Mutations in a nanobody directed at a NusG-like domain

The target is a NusG-like N-terminal domain-containing protein from a Psychroflexus species.

Target sequence: MKKILNLKVFWYALHTNSRAEKQVHERLQKQGYESFLPLMTTIKQWSDRKKKVVAPLISSFVFLQATPKDLLAVVKTQGVVGVFKAFRQTRHCSRR

Starting nanobody, numbered sequentially along the chain: QVQLQESGGGLVQAGGSLRLSCAASGSTSGILLYGWYRQAPGKEREFVAAIFDDGYTYYADSVKGRFTISRDNAKNTVYLQMNSLKPEDTAVYYCAVFSGGGGPRFYWGQGTQVTVSS

A model of the two together, with the target as the first chain:
């Protein structure tokens, strides 16, 4: 019973050090985890020119799809402050 | 696919209030969070507020104490109550959702204009 729950995959929000979101995302991917870092491309006025800047949609968060057992290793990843929350898996299976 | 429709924008005097709405339709069962972003002319799109599936809210420092994000789960609708509006709040406001169903994706609305006159 407990082993079955530890094999279920959930979404997590991880809290990261500021400006470490990309590095955390890359480190988690290299460890084989399914991480997601939503980014937005913006145009920044820089001197007399415009430049594309890519920044996280939500600062200091990386999203992770993993099992609860994976969290033991994930929280040790450089730049990870901790697990901010676990998202509930949607179990609404009603069909119309 | 998630489709988003914002409403409630308009012209308001400084110090006034507006309430934005964003209705989500389509495959909404996998939505993990709703967010509001804004973009003023000549500036970067910036984060305003988010609400997670458990009701936790997160705000940009510039709007903390003035704006409140909330949602109605039965209607798949998120709201942004904007109080004590300032001219610098003038922007196009975009609704966004992060969905984990079928793979992680962000979806965006078309935006609604908010103009705060001094």
């Amino acid at each position: 019973m407990k082993k079955i729950l530890n094999l279920k995959v959930f979404w997590y929000a991880l809290h990261t050090n500021s400006r470490a979101e990309k590095q955390v995302h890359e480190r988690l991917q290299k460890q084989g985890y399914e991480s997601f870092l939503p980014l937005m491309t913006t145009i920044k006025q820089w001197s007399d020119r415009k430049k594309k800047v890519v920044a996280p949609l939500i600062s200091s968060f990386v999203f992770l799809q993993a099992t609860p057992k994976d969290l033991l290793a994930v929280v040790k990843t450089q730049g990870v402050v901790g697990v901010f929350k676990a998202f509930r898996q949607t179990r609404h299976c009603s069909r119309r | 696919q998630v489709q988003l429709q914002e409403s409630g924008g308009g012209l308001v005097q400084a110090g006034g209030s507006l309430r934005l709405s964003c209705a989500a339709s389509g495959s909404t069962s996998g939505i993990l969070l709703y967010g509001w972003y804004r973009q003023a002319p000549g500036k970067e799109r910036e984060f305003v507020a988010a609400i997670f599936d458990d009701g936790y809210t997160y705000y940009a420092d510039s709007v903390k104490g003035r704006f409140t994000i909330s949602r109605d789960n039965a209607k798949n609708t998120v709201y942004l109550q904007m109080n004590s509006l300032k001219p610098e709040d003038t922007a196009v406001y975009y609704c966004a959702v992060f969905s984990g169903g079928g793979g992680p994706r962000f979806y965006w609305g078309q935006g609604t204009q908010v103009t705060v006159s001094s």

All structures and effects described here are computed predictions, not measurements.

The first variant of the binder is Gly30Asp+Gly100Tyr. Gly30 in CDR1 has no lasting contact, and Gly100 in CDR3 grazes target Trp11. In silico, affinity declines relative to the starting design. No reliable binding mode emerges, possibly because one of these loops needs a small or flexible residue.

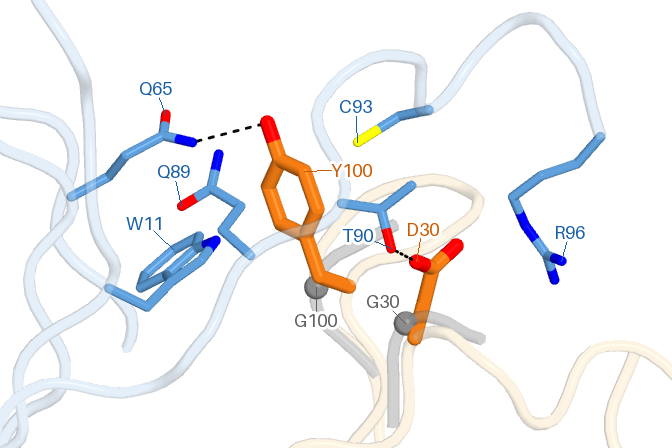
Gly30Asp+Gly100Tyr near target Trp11, Gln89 and Thr90, with old side chains gray, new ones orange and target residues blue. Only one of the repeated predictions is pictured each time, with dashes for its possible hydrogen bonds; only those that persist from model to model count as bonds in the text.

Tyr58Thr+Gly100Trp+Arg105Trp again replaces Gly100, along with a CDR2 tyrosine lying against target Ile58 and Phe61 and a CDR3 arginine brushing target Phe36. The binder is predicted to end up binding worse. Its placement becomes uncertain, so lost packing cannot be told apart from excess bulk.

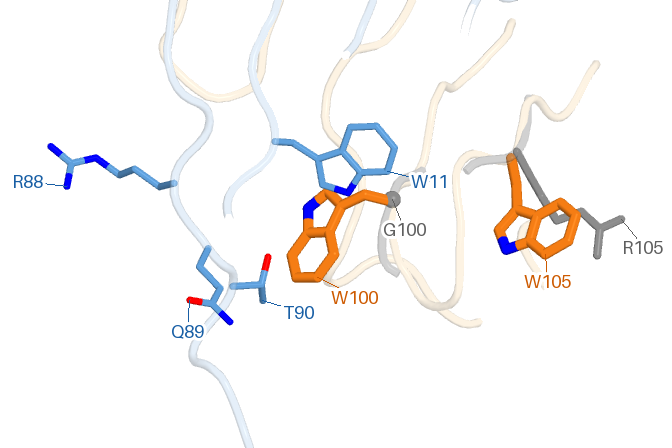
Gly100Trp and Arg105Trp laid onto the earlier pose, near target Trp11, Arg88 and Gln89.

Asp53Tyr+Phe106Asn alters two loops. Asp53 in CDR2 forms a salt bridge with target Lys85, touches Phe87 and hydrogen-bonds to the Arg88 backbone; Phe106 in CDR3 rests on target Phe36, Pro38 and Leu57. Modelled association is strongly favored over the starting design, and both mutations are kept. Tyr53 retains only the contact with target Phe87, Asn106 hydrogen-bonds to the backbone of target Leu39, and binder Phe52 gains target Ile58, Phe61 and Phe63. The backbone bond and better seating of Phe52 may outweigh the lost contacts, though neither mutation can be credited alone.

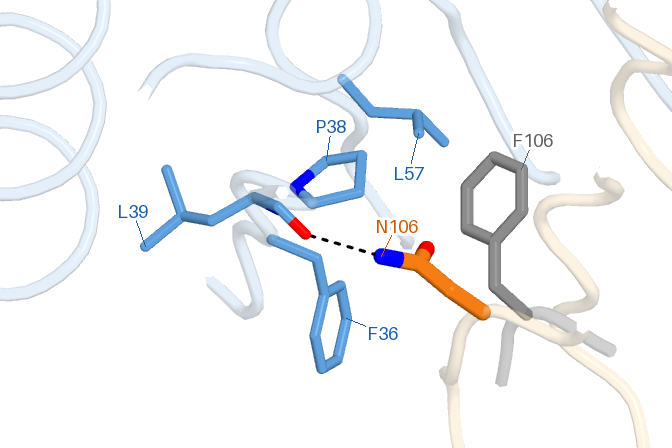
Phe106Asn beside target Phe36, Pro38, Leu39 and Leu57.

Leu33Ser+Phe52Tyr changes a CDR1 leucine touching target Ile58 and the CDR2 ring set among target Ile58, Phe61, Phe63 and Phe84. With these in place, predicted binding is much weaker than for the best design so far. No dependable pose remains. A plausible cause is the cost of burying hydroxyl groups against a nonpolar surface.

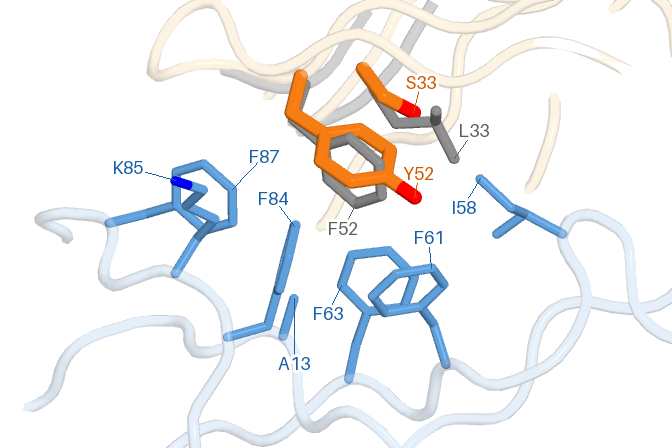
Leu33Ser+Phe52Tyr laid onto the earlier pose, with target Ile58, Phe61, Phe63 and Phe84.

Asp54Trp+Gly100Trp replaces a CDR2 aspartate salt-bridged to target Lys85 and the glycine near target Trp11. Computed affinity declines sharply. Trp54 does reach target Phe84, Lys85 and Phe87, and Trp100 reaches target Trp11 and Phe87, but binder Phe52 and Pro104 lose target Phe84 and Trp11, respectively. The large rings may compete with existing packing instead of adding to it.

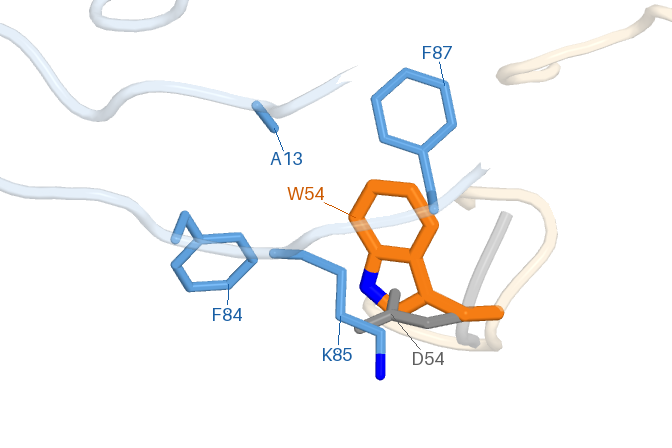
Asp54Trp with target Phe84, Lys85 and Phe87.

Phe52Leu+Phe98Met exchanges two rings for nonaromatic side chains: Phe52 in its hydrophobic cluster, and Phe98 in CDR3, which meets target Pro38 and Phe63. The binder is expected to bind far worse and cannot be placed with confidence. Both replacements are nonpolar, which suggests that ring shape or size matters at one or both positions.

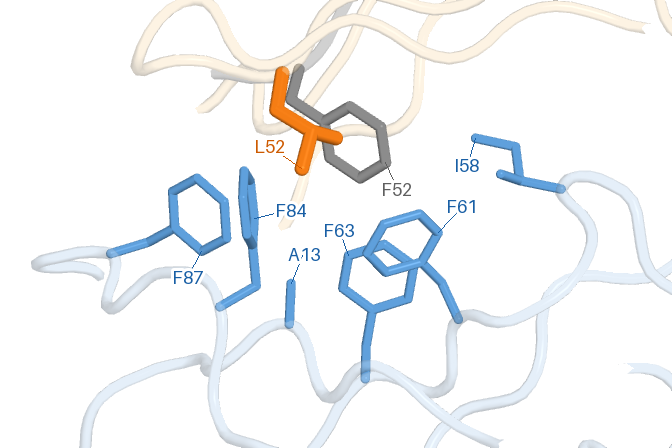
Phe52Leu among target Ile58, Phe61, Phe63 and Phe84.

Tyr56Ile+Phe98Tyr replaces a CDR2 tyrosine lying on target Phe84 and Lys85 and adds a hydroxyl to the ring at 98. Predicted association is strongly disfavored relative to the best design so far. There is no trustworthy pose to inspect, but the hydroxyl may lack room or a partner beside target Pro38 and Phe63.

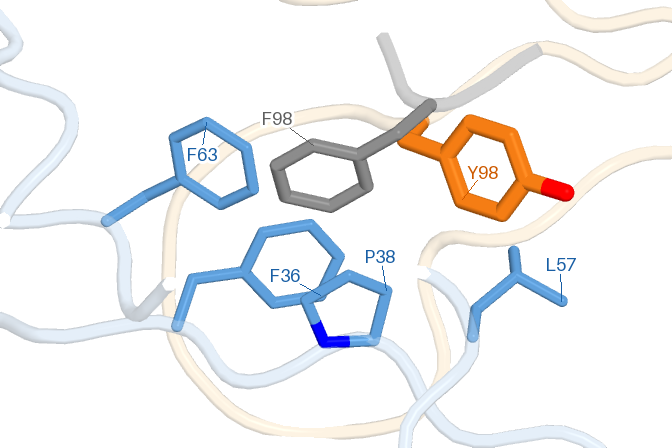
Phe98Tyr near target Phe36, Pro38, Leu57 and Phe63.

Leu32Lys+Asn106Arg changes a CDR1 leucine nestled against target Trp11, Phe63 and Phe87, and the asparagine bonded to target Leu39. Modelled binding is much weaker, and the complex is poorly defined. A charge is probably costly to bury among those rings, and arginine may be too long to reproduce the backbone bond.

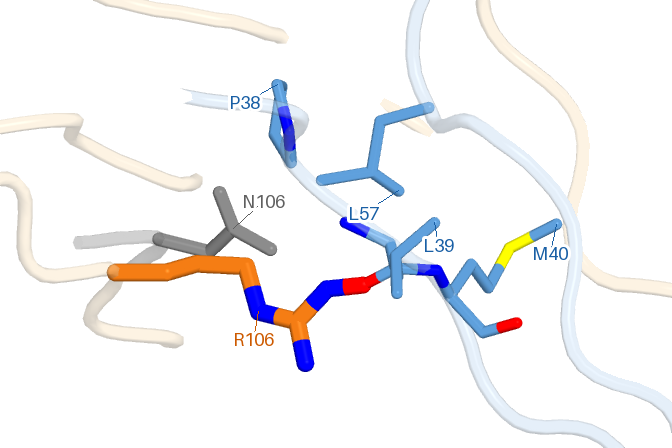
Asn106Arg beside target Pro38, Leu39 and Met40.

Tyr56Val+Pro104Ala shrinks the tyrosine on target Phe84 and Lys85 and a CDR3 proline on target Trp11 and Phe36. In silico, affinity is on par with the best design so far, which stays unchanged. Val56 only skims target Phe84, Ala104 keeps both of proline's partners, and framework Gln39 and Arg45 pick up target Thr42. Neither ring appears essential.

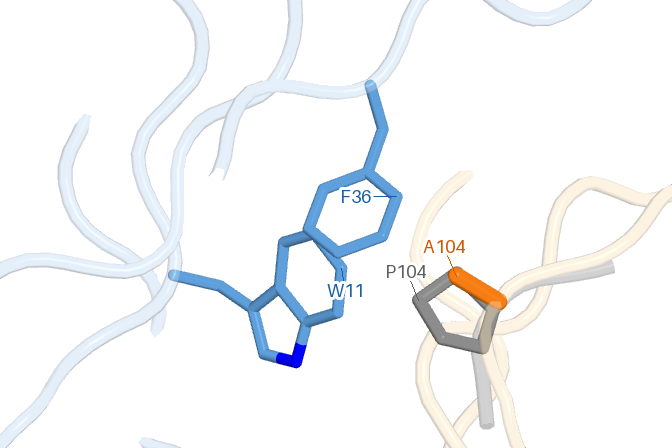
Pro104Ala with target Trp11 and Phe36.

Leu33Arg+Tyr56Asp puts charges where leucine meets target Ile58 and tyrosine meets target Phe84 and Lys85. The binder is predicted to end up binding far worse, with no settled orientation. Stripping water from charged groups beside nonpolar residues may cost more than any attraction to target Lys85 repays.

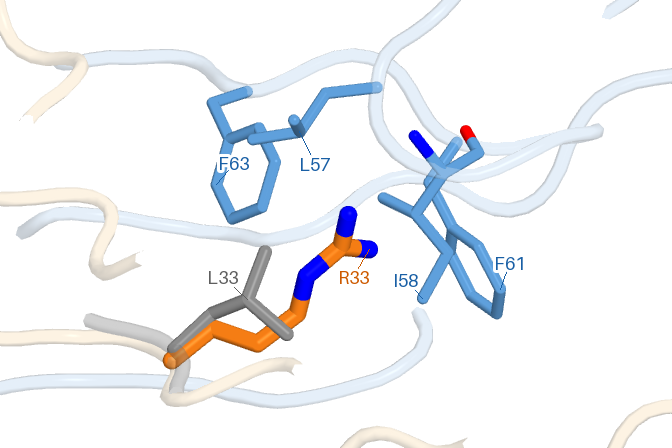
Leu33Arg laid onto the earlier pose, near target Leu57, Ile58, Phe61 and Phe63.

Tyr56Trp+Pro104Gln enlarges the ring on target Phe84 and Lys85 and brings an amide to target Trp11 and Phe36. Computed association is strongly disfavored. Trp56 adds target Phe87, and Gln104 hydrogen-bonds to target His25 and the Leu37 backbone. However, the pose shifts: binder Leu33 leaves target Ile58, and binder Phe52 leaves target Phe61 and Phe84. The new bonds apparently fail to compensate for that packing.

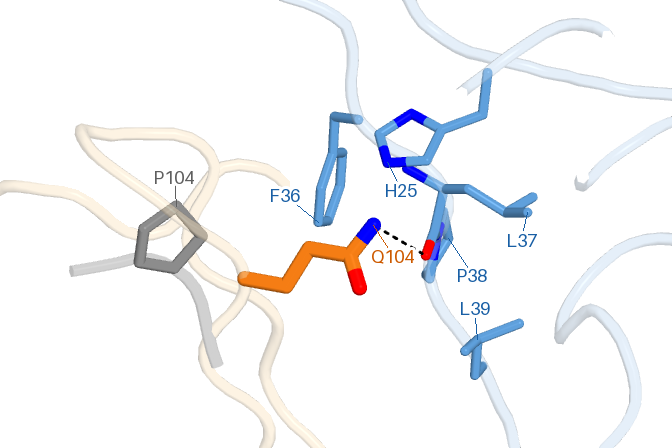
Pro104Gln near target His25, Phe36 and Leu37, with the old binder laid onto the new pose.

Leu32Ile+Tyr56Lys alters the leucine against target Trp11, Phe63 and Phe87, together with the tyrosine on target Phe84 and Lys85. Predicted binding is about the same, and the variant is not carried forward. Ile32 keeps all three aromatic partners and Lys56 still lies on target Phe84, suggesting that a similar aliphatic residue suffices at 32.

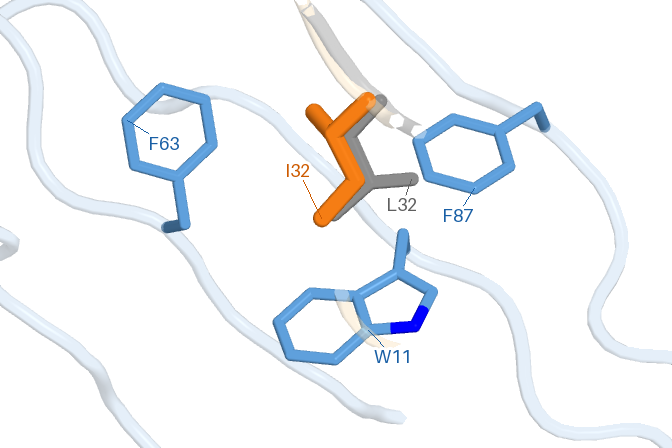
Leu32Ile with target Trp11, Phe63 and Phe87.

Leu32Tyr+Gly100Met adds bulk at that same leucine and at the glycine bordering target Trp11. In silico, affinity falls steeply relative to the best design so far. No convincing pose is found; since both positions adjoin target Trp11, crowding there is a reasonable guess.

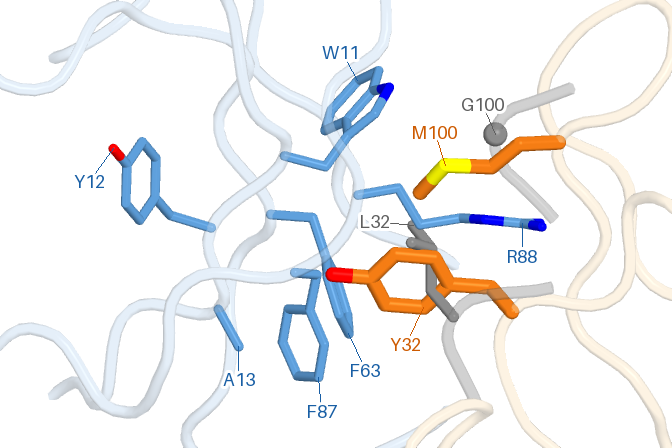
Leu32Tyr+Gly100Met near target Trp11, Phe63 and Phe87.

Asp54Gly+Tyr58Asp changes the CDR2 residues that form a salt bridge with target Lys85 and lean on target Ile58. The binder is predicted to bind better, and this becomes the best design so far. Gly54 hardly reaches target Lys85 and Asp58 has no persistent partner, while binder Tyr56 gains target Phe61 and binder Phe52 loses target Phe84. The salt bridge seems dispensable, but the contacts do not explain the gain.

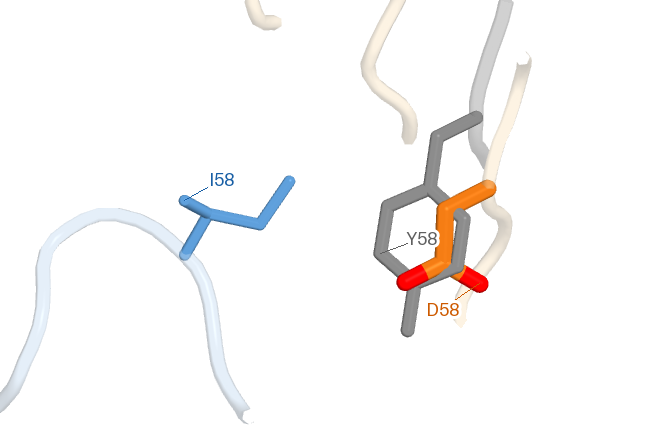
Tyr58Asp beside target Ile58.

Tyr53Asp+Tyr56Asn+Gly103Ser restores aspartate where Tyr53 touches target Phe87, replaces the tyrosine now on target Phe61 and Phe84, and changes a CDR3 glycine with no regular contact. Modelled association is favored, and all three are carried forward. Asp53 keeps target Phe87 and makes a backbone hydrogen bond with target Lys85. Asn56 also bonds to that lysine while touching target Phe84, and Ser103 remains free. Binder Phe52 regains target Phe84 and Lys85, so the smaller polar residues may help seat CDR2 along this strand.

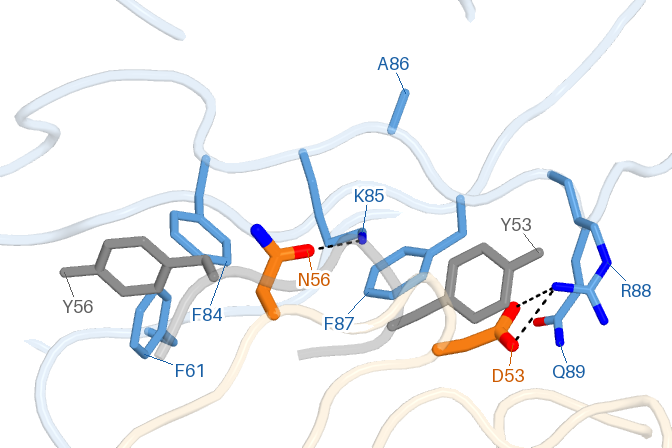
Tyr53Asp and Tyr56Asn with target Phe84, Lys85 and Phe87.

Asp53Thr+Phe98Asn replaces the aspartate at target Lys85 and Phe87, and the ring now spanning target Trp11, Pro38 and Phe63. With these in place, expected binding is much weaker and the pose is unresolved. A small amide probably cannot cover that nonpolar patch, although threonine may share the blame.

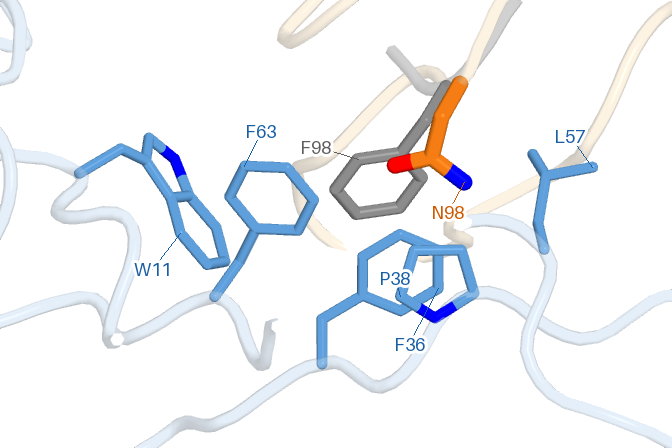
Phe98Asn near target Trp11, Pro38 and Phe63.

Gly30Ser+Ser99Asp changes a CDR1 glycine grazing target Gln89 and a CDR3 serine with no stable contact. Computed affinity is on par with the best design so far, which is retained. Binder Gly100 gains a backbone hydrogen bond with target Trp11, but Ser30 still only grazes the target and Asp99 stays free, consistent with peripheral positions.

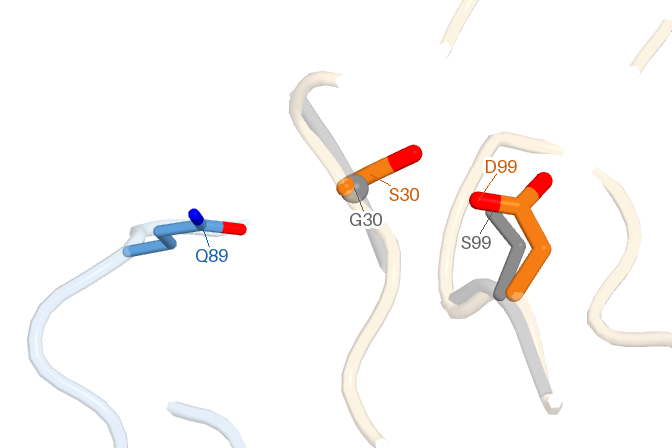
Gly30Ser+Ser99Asp with target Gln89.

The best design overall carries Asp54Gly+Tyr56Asn+Tyr58Asp+Gly103Ser+Phe106Asn. It has a confidently modelled interface and is predicted to bind far better than the starting nanobody.

Final sequence: QVQLQESGGGLVQAGGSLRLSCAASGSTSGILLYGWYRQAPGKEREFVAAIFDGGNTDYADSVKGRFTISRDNAKNTVYLQMNSLKPEDTAVYYCAVFSGGGSPRNYWGQGTQVTVSS

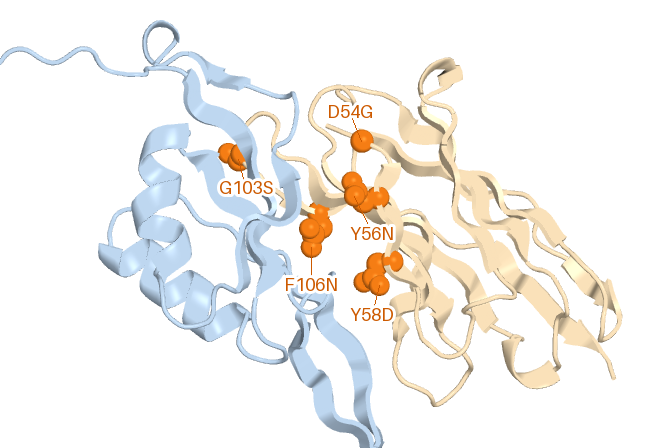
The final complex, with the target pale blue, the binder pale orange and side chains that differ from the start as orange spheres.

The predictions favor a binder that covers this target's aromatic surface with closely fitted nonpolar side chains. Binder Phe52 spans target Ile58, Phe61, Phe63, Phe84, Lys85 and Phe87, while binder Phe98 covers target Trp11, Pro38 and Phe63. Leucine or isoleucine at 32, leucine at 33 and proline or alanine at 104 complete this patch, and framework Tyr37 and Trp108 rest on target Met40 and Leu57. Around it, short polar residues are favored: Asn106 at the backbone of target Leu39, and Asp53 and Asn56 at target Lys85. The binder appears to need neither a salt bridge from 54 nor a ring at 56 or 58.

Because every mutation comes with others, these preferences remain inferences. The predictions argue against charged or polar residues at binder positions 32 and 33, replacing either central phenylalanine, bulk at 54 or 100, and new contacts made at the expense of the central packing.